# Mutating a nanobody against a Trypanozoon Fe2OG dioxygenase domain-containing protein

The target is an Fe2OG dioxygenase domain-containing protein from Trypanozoon, and the sequence shown may be one domain of it. The site is a largely helical surface with both hydrophobic and charged side chains, which a 117-residue nanobody approaches mainly through CDR2 and CDR3. All structures and binding effects described here are computed, not measured.

Target sequence: MRSKMELSVPLLRMRTGAKHEIPSALLLVAQGLEAAAMDFAYGIAQQPSMQSWAGEDLLKDIGRRSVFRIWRYDAGVGCRPHYDPGICTALLKASAGGLEFGKYPCRSHGNDENTLLQPDWFPPQLPVDTADTMVLAGNMTGLLSRGAIPAVLHRVRSDWADHVDSKRYSLVVELRPAEPNRWYKLLGHCSVAHGCVSLRGCG

Starting nanobody: QVQLQESGGGLVQAGGSLRLSCKASGIDLSLHAVTWYRQAPGKERELVALIGALGTTFTVDSVKGRFTISRDNVQNTVYLEMNNLKPEDTAVYYCNAFVLVLGEDYWGQGTQVTVSS

Folding the sequences together gives this model.
Amino acid sequence: MRSKMELSVPLLRMRTGAKHEIPSALLLVAQGLEAAAMDFAYGIAQQPSMQSWAGEDLLKDIGRRSVFRIWRYDAGVGCRPHYDPGICTALLKASAGGLEFGKYPCRSHGNDENTLLQPDWFPPQLPVDTADTMVLAGNMTGLLSRGAIPAVLHRVRSDWADHVDSKRYSLVVELRPAEPNRWYKLLGHCSVAHGCVSLRGCG
Amino acid sequence: QVQLQESGGGLVQAGGSLRLSCKASGIDLSLHAVTWYRQAPGKERELVALIGALGTTFTVDSVKGRFTISRDNVQNTVYLEMNNLKPEDTAVYYCNAFVLVLGEDYWGQGTQVTVSS
């Protein structure tokens, strides 16, 4: 079973009047991930596919309920395919492999395809000698951009470990607005967050 | 402890220019997003421009092409260069730094900009 450590970034201080003591190395990592995620969000908020609703109010609200997480995986443990719910997730290159990105094939609509579509999986294509931060678009970005900036499907393979005692660590910041339900209501119930996957009924 | 100080406001003729500064102490602005807001009398505070820690900028449509946000990390200062000023730009201008890891907003006291016709 996965071990999980999570810090809820925006709430650590003000209710008690005391700041939560965070080791300085973790604070530096969190600040670096914050910088990457915030700049990514500011950049995508300006894309032509993002509507005027993404303007001033969303930008003021970005990051207000963000979450810093540390994940630890034991050998033989992965993470099932999923999309992150927020604006984006910034993550450091994990301490071991196993992270993969998925893309569903684009298929003709209305075909007699009764087989369950499976995504194609590929590893991160990172330069060998960089200490890389990756930023993955989340469901909210996919919805807000009407699919033009699709959420990134990803997983961690369960067979990442070379040894039964191996551990895999991953550090992430997920950007979320303070009132996410407000923004989903503004978009309505129609979703094109996942790109060219068939989304019948949006009309 | 953490303080943001705006300066550079004043009275200027329409078509003129001003440069606002937001200088910080007790916090390293190079690590955080900084936002300029403005508030005209009787109106709500509105976003004008922002700059992310890695240099990504945004300006609202009403000032795009006229206002430019920038930072000087050596001086721990963020600037708003305002050109081709119009009477509707008259407002008190505030800078804000949001520190995500602390869940805190820091605000300056504001600086008045008045644009006469």

Numbering is sequential along each chain, not by an antibody scheme. Mutations are always in the nanobody. Each candidate is made from, and compared with, the incumbent: the best design so far, initially the starting nanobody.

## 1. A53D+G55E

In CDR2, Ala53 rests against target Ala35, and both Ala53 and Gly55 hydrogen-bond through their backbones to target Asp39. The predicted effect is strongly negative, and the candidate is dropped. No reliable complex emerges, plausibly because the new carboxylates repel Asp39.

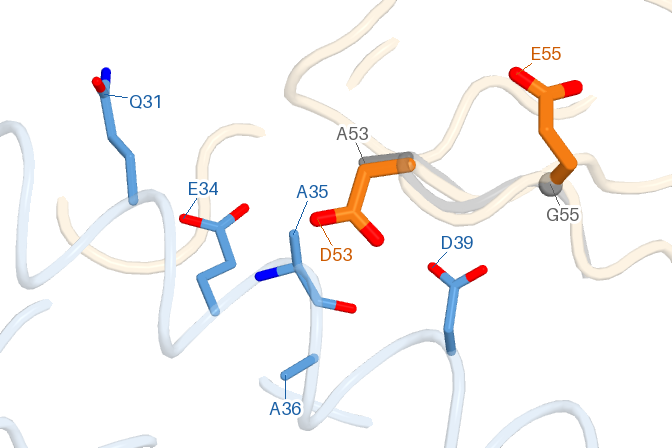
A53D+G55E overlaid on the incumbent's pose near target Glu34, Ala35 and Asp39, with old side chains gray, new ones orange and target residues blue. Each close-up shows one of several predicted models, with close polar atoms joined by dashes; the text goes by what most predictions agree on, which may be fewer bonds.

## 2. L102Q+E104K

In CDR3, Leu102 lies against target Lys19, while Glu104 has no stable partner. The pair is predicted to be highly deleterious and is not kept. The binding mode becomes uncertain. Reversing a charge near basic target residues may be unfavorable, but no contacts confirm this.

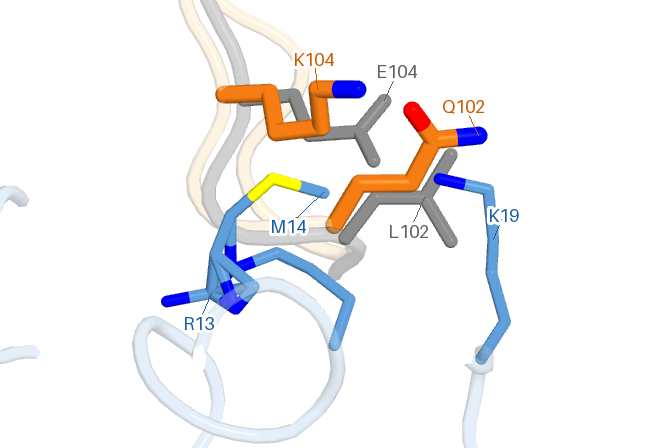
L102Q+E104K overlaid on the incumbent's pose near target Arg13, Met14 and Lys19.

## 3. A53P+F98Y

CDR2 Ala53 touches target Ala35 and bonds to Asp39; CDR3 Phe98 meets target Gly63 and Arg64. The predicted effect is negative, so the incumbent stays. Pro53 keeps the Ala35 contact but loses the hydrogen bond, as expected of a residue without a backbone NH. Tyr98 retains only Arg64, and either loss could matter.

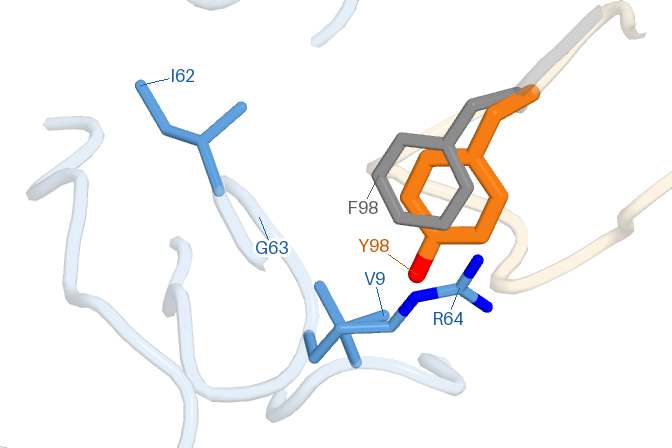
F98Y with target Gly63 and Arg64.

## 4. T56R+T57N

In CDR2, Thr56 bonds to target Asp39 through both backbone and side chain and leans on Tyr42. The Thr57 backbone bonds to target Gln46. These mutations are predicted to be very deleterious and are discarded. The nanobody cannot be placed with confidence. Although arginine complements aspartate in charge, it probably cannot reproduce threonine's short-range hydroxyl bond.

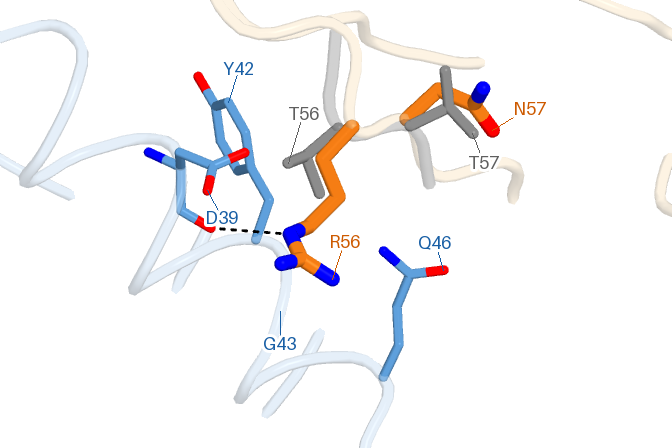
T56R+T57N with target Asp39, Tyr42 and Gln46.

## 5. G52H+T56F

CDR2 Gly52 only grazes target Asp39 and Tyr42, both of which Thr56 engages closely. A large negative effect is predicted, leaving the incumbent in place. No dependable pose results. Phenylalanine removes the hydroxyl that serves Asp39, and both rings may crowd the target helix.

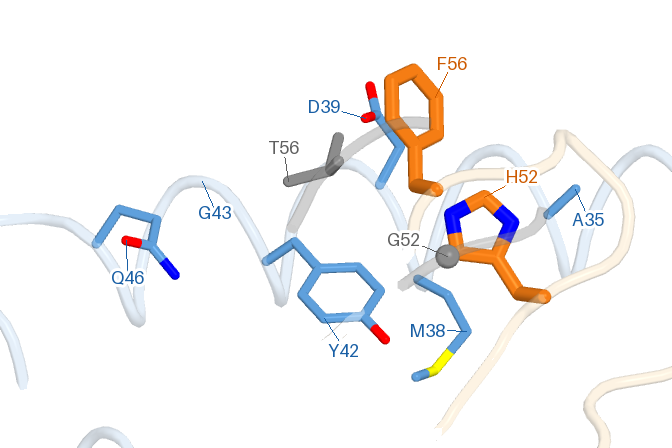
G52H+T56F with target Met38, Asp39 and Tyr42.

## 6. G52Y+F98S

Gly52 sits at the edge of target Asp39 and Tyr42, and Phe98 covers target Gly63 and Arg64. The candidate is set aside, as its predicted effect is sharply negative. The complex is poorly defined. Tyrosine may not fit where glycine does, while serine gives up an aromatic contact surface.

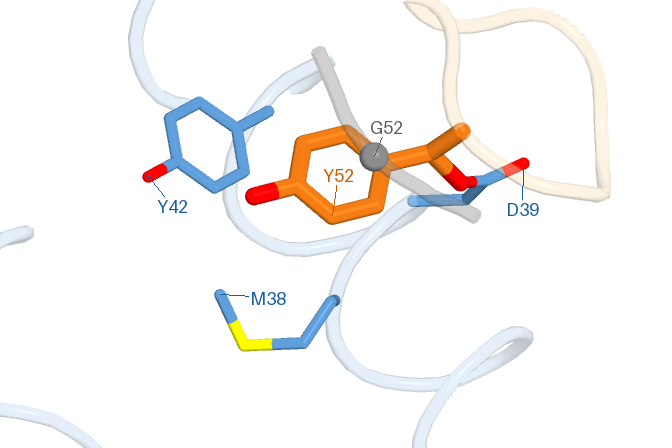
G52Y with target Met38, Asp39 and Tyr42.

## 7. G52H+A53K

These CDR2 neighbors both lie beside target Asp39, with Gly52 also brushing Tyr42 and Ala53 touching Ala35. The combination is predicted to be severely deleterious and goes no further. It yields no trustworthy pose. His52 is common to this candidate and candidate 5, suggesting crowding there and leaving lysine's own effect unknown.

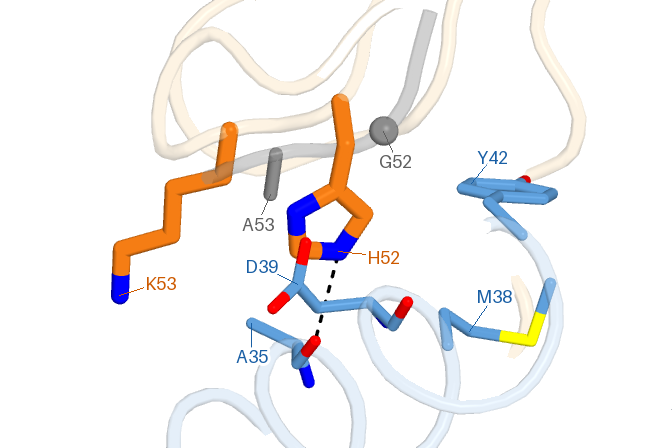
G52H+A53K with target Ala35, Asp39 and Tyr42.

## 8. L54D+L100F

CDR2 Leu54 covers target Ala35, Ala36 and Asp39, with a backbone bond to Asp39. CDR3 Leu100 contacts target Val9, Glu34 and Ser66, with a backbone bond to Glu34. The predicted effect is strongly negative, and neither mutation is retained. No clear binding mode remains. Aspartate is a poor chemical match for alanines beside another carboxylate, and phenylalanine may be too bulky.

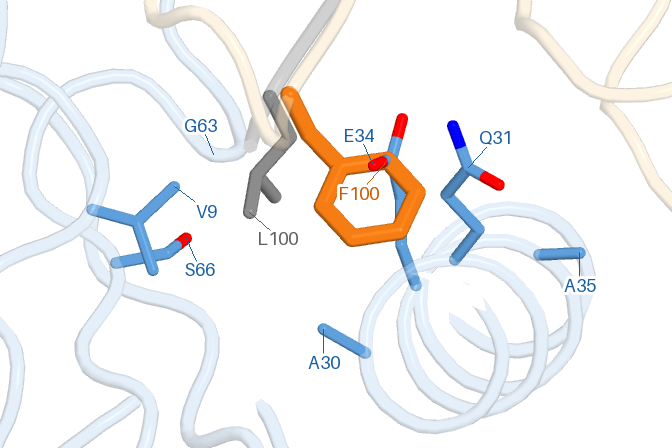
L100F overlaid on the incumbent's pose near target Val9, Glu34 and Ser66.

## 9. L54A+T56S

Leu54 spans target Ala35, Ala36 and Asp39, while Thr56 joins Asp39 and Tyr42. Trimming both is predicted to be highly deleterious, so the incumbent stands. The pose is unresolved. Since serine preserves a hydroxyl, the loss of nonpolar surface at one or both positions is a likely cause.

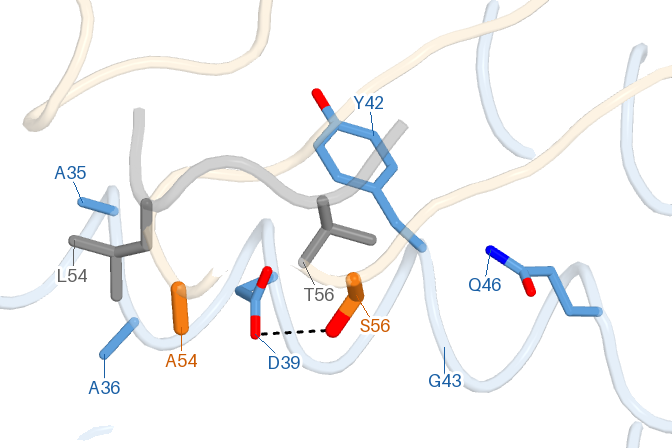
L54A+T56S with target Ala35, Ala36, Asp39 and Tyr42.

## 10. L54K+T56L

The mutations replace Leu54, over the target's alanine pair, and Thr56, bonded to target Asp39. With a large negative predicted effect, the candidate is rejected. It has no convincing placement. Lysine brings charge to a nonpolar patch, and leucine cannot supply threonine's side-chain bond; either could be responsible.

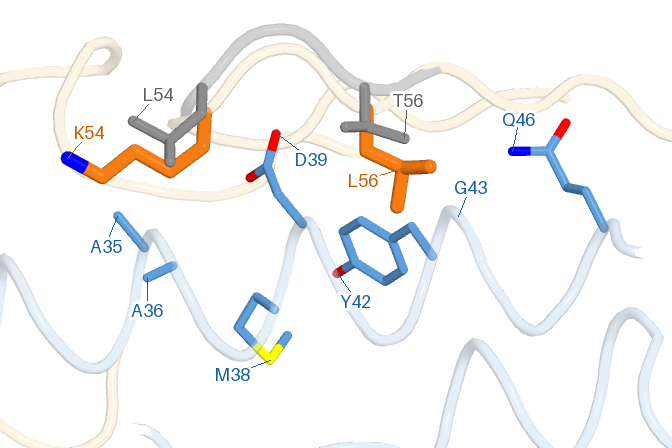
L54K+T56L overlaid on the incumbent's pose near target Ala35, Ala36, Asp39 and Tyr42.

## 11. V34T+L102G

Val34 in CDR1 makes no lasting target contact, and Leu102 in CDR3 touches target Lys19. The pair is predicted to be strongly beneficial, and this candidate becomes the incumbent.

The pose shifts. Gly102 forms backbone-to-backbone hydrogen bonds with target Leu11 and Met14, and its backbone also bonds to Arg15. Nanobody Leu100 gains target Leu11, Phe58 gains Ala45, and Thr59 replaces Thr57 in bonding to Gln46. Nanobody Leu50 and Phe98 lose target Leu59 and Gly63, respectively. Removing a side chain probably lets the CDR3 backbone approach the target more closely. Thr34 stays off the interface, though an indirect contribution is possible.

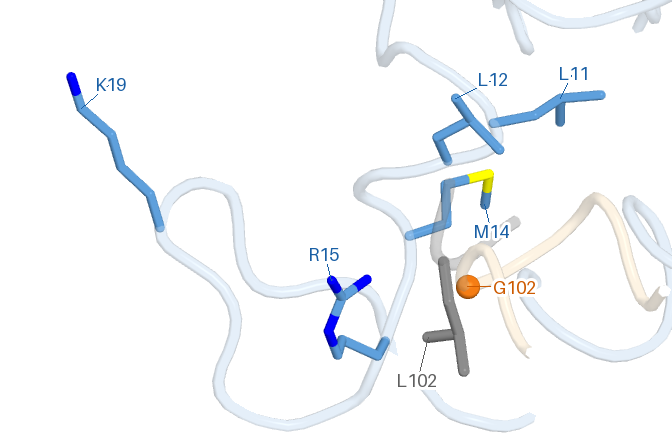
L102G with target Leu11, Met14, Arg15 and Lys19.

## 12. L50A+G102A

CDR2 Leu50 abuts target Tyr42, and Gly102 bonds to target Leu11, Met14 and Arg15. The predicted effect is negative, and the incumbent is unchanged. Ala50 still reaches Tyr42, now joined by nanobody Phe58, but Ala102 loses the hydrogen bonds and merely skims Arg15. Even a methyl group may obstruct the close backbone approach, although L50A could share the cost.

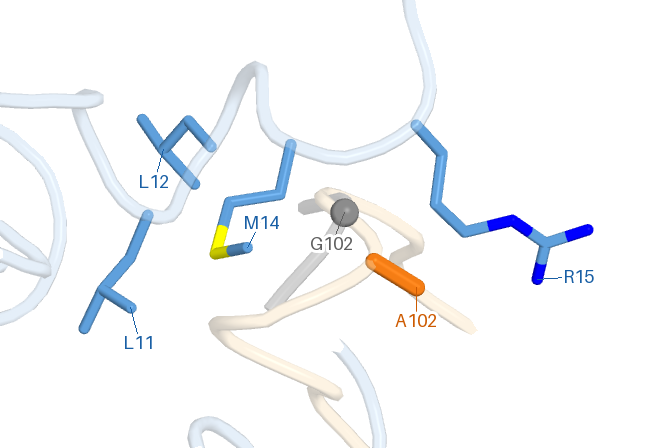
G102A with target Leu11, Met14 and Arg15.

## 13. V101K+G102L

CDR3 Val101 nestles among target Met14, Ala30, Gln31 and Glu34, with a backbone bond to Glu34. Gly102 bonds to target Leu11, Met14 and Arg15. This candidate is predicted to be very deleterious and is abandoned. Lys101 only brushes target Leu27 and Gln31, Leu102 only Arg15 and Thr16, and nanobody Leu100 loses its Glu34 bond. The larger side chains appear to hold the loop tip away from the target.

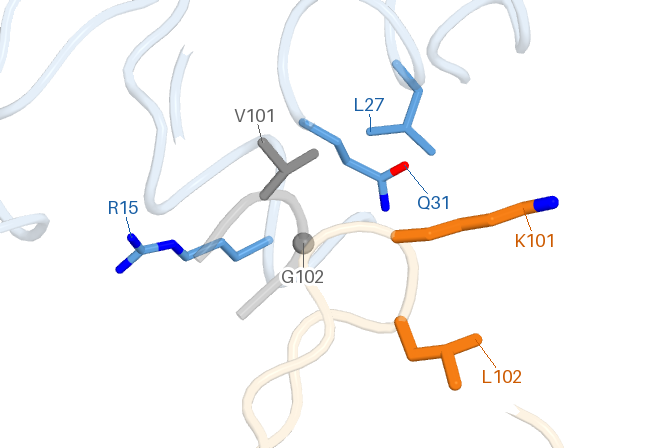
V101K+G102L with target Arg15, Leu27 and Gln31, with the old nanobody overlaid on the new pose.

## 14. T59N+L100V

The backbone of CDR2 Thr59 bonds to target Gln46. Leu100 contacts target Leu11, Leu12, Glu34 and Gly63 and bonds to Glu34. The predicted effect is strongly negative; the incumbent remains. Asn59 has no persistent contact, Val100 touches only Leu11 and Glu34, and the backbone bonds from nanobody positions 100 and 101 to Glu34 disappear. Valine may be too short to seat the loop, but both loops lose contacts.

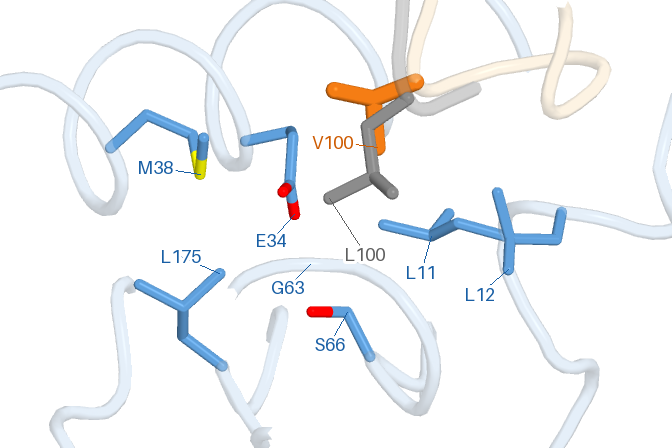
L100V with target Leu11, Leu12, Glu34 and Gly63.

## 15. H32F+A53R

CDR1 His32 has no consistent target partner, while Ala53 touches target Ala35 and bonds to Asp39. The predicted effect is positive, and both mutations pass into the new incumbent.

Arg53 preserves alanine's contacts and adds a hydrogen bond to the backbone of target Gln31. In CDR3, Leu100 gains target Arg15 and Val101 gains a backbone bond to Gln31. Both lose their packing against Glu34, and Gly102 loses its bond to Leu11. Arginine's long reach plausibly adds an anchor without disturbing Asp39. Phe32 makes no stable contact, but its effect is not tested separately.

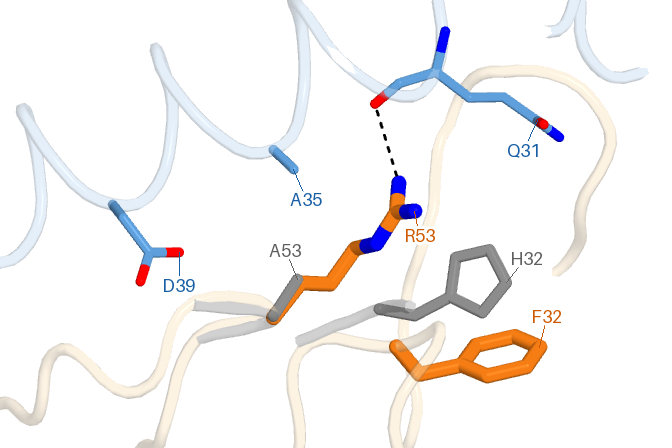
H32F+A53R with target Gln31, Ala35 and Asp39.

## 16. G52N+R53F

Gly52 lightly touches target Asp39 and Tyr42, and Arg53 engages target Gln31, Ala35 and Asp39. The mutations are predicted to be highly deleterious and are not carried forward. No credible pose is found. Phenylalanine cannot make arginine's bond to Gln31, and asparagine may overfill the glycine position.

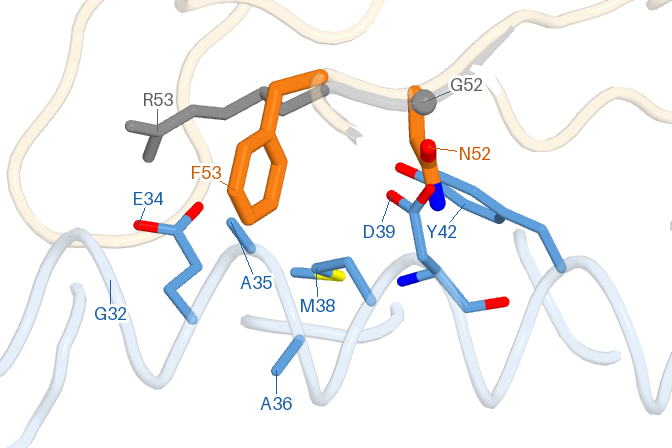
G52N+R53F overlaid on the incumbent's pose near target Ala35, Asp39 and Tyr42.

## 17. G52K+V101A

Gly52 borders target Asp39 and Tyr42. Val101 sits among target Leu11, Met14, Leu27, Ala30 and Gln31, with backbone bonds to Gln31 and Glu34. The prediction is a large negative effect, so the incumbent holds. The nanobody's placement becomes uncertain. Lysine may crowd CDR2 despite its complementary charge, while alanine would underfill the hydrophobic hollow.

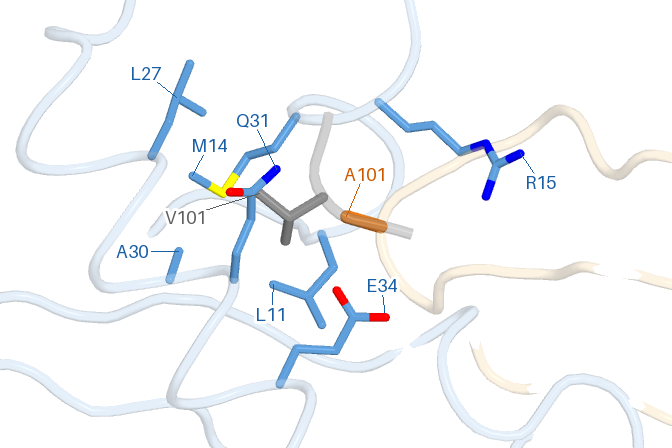
V101A overlaid on the incumbent's pose near target Leu11, Met14, Leu27 and Ala30.

## 18. F58Y+L100I

CDR2 Phe58 lies across target Ala45, Gln46, Gly55, Glu56 and Leu59. Leu100 contacts target Leu11, Arg15 and Gly63 and bonds to Glu34. The pair is predicted to be neutral and does not displace the incumbent. Tyr58 adds a hydrogen bond to the target Glu56 backbone but loses target Gly55. Ile100 keeps leucine's contacts and adds packing with Leu12 and Glu34. Both seem tolerated as close analogues, and the contacts do not explain why the additions bring no net gain.

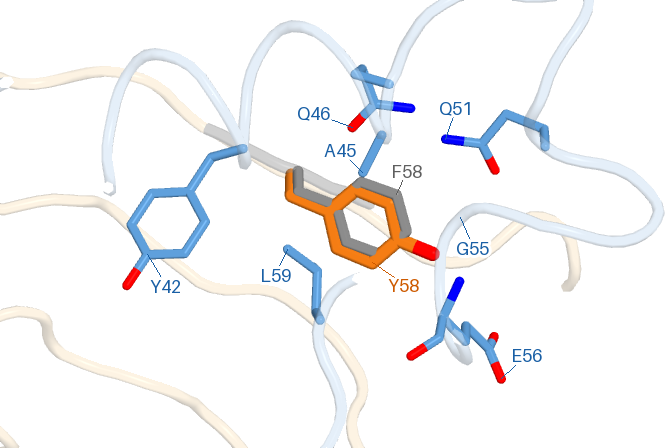
F58Y with target Ala45, Gln46, Gly55, Glu56 and Leu59.

## The best design and what the target favors

Candidate 15, carrying H32F+V34T+A53R+L102G, is the best overall. It is predicted to bind far better than the starting nanobody, with a confidently modelled interface.

Final nanobody: QVQLQESGGGLVQAGGSLRLSCKASGIDLSLFATTWYRQAPGKERELVALIGRLGTTFTVDSVKGRFTISRDNVQNTVYLEMNNLKPEDTAVYYCNAFVLVGGEDYWGQGTQVTVSS

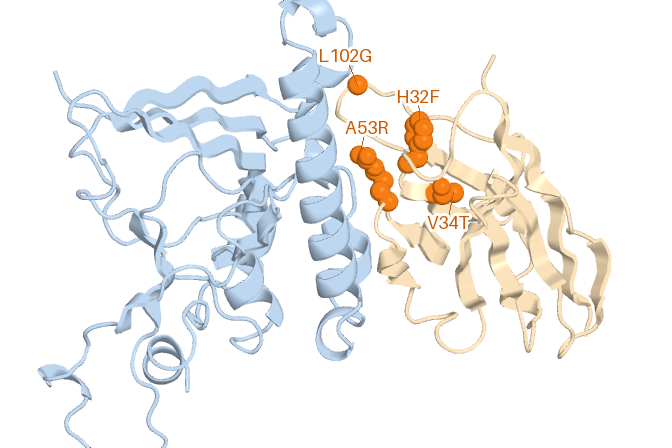
The whole final complex, with the target pale blue, the nanobody pale orange and side chains that differ from the start as orange spheres.

The predictions favor a CDR2 whose backbone at positions 53–56 surrounds target Asp39. Position 54 suits leucine, over target Ala35 and Ala36, and position 56 suits threonine, for its hydroxyl and its contact with target Tyr42. Arginine at 53 reaches the target Gln31 backbone, and an aromatic ring at 58 covers the patch around target Gln46 and Leu59. Glycine is favored at 52, where every replacement tried is part of a strongly deleterious prediction.

In CDR3, the predictions favor leucine or isoleucine at 100, valine at 101 in the hydrophobic hollow, and glycine at 102 for a close backbone approach to target Met14. Target Arg15 bonds to the loop's backbone and forms a salt bridge with nanobody Asp105.

The predictions argue against acidic residues near target Asp39, proline at 53, side chains at 52 or 102, and shortening or adding charge to the hydrophobic anchors. Because every candidate changes two residues, these position-by-position preferences remain inferences.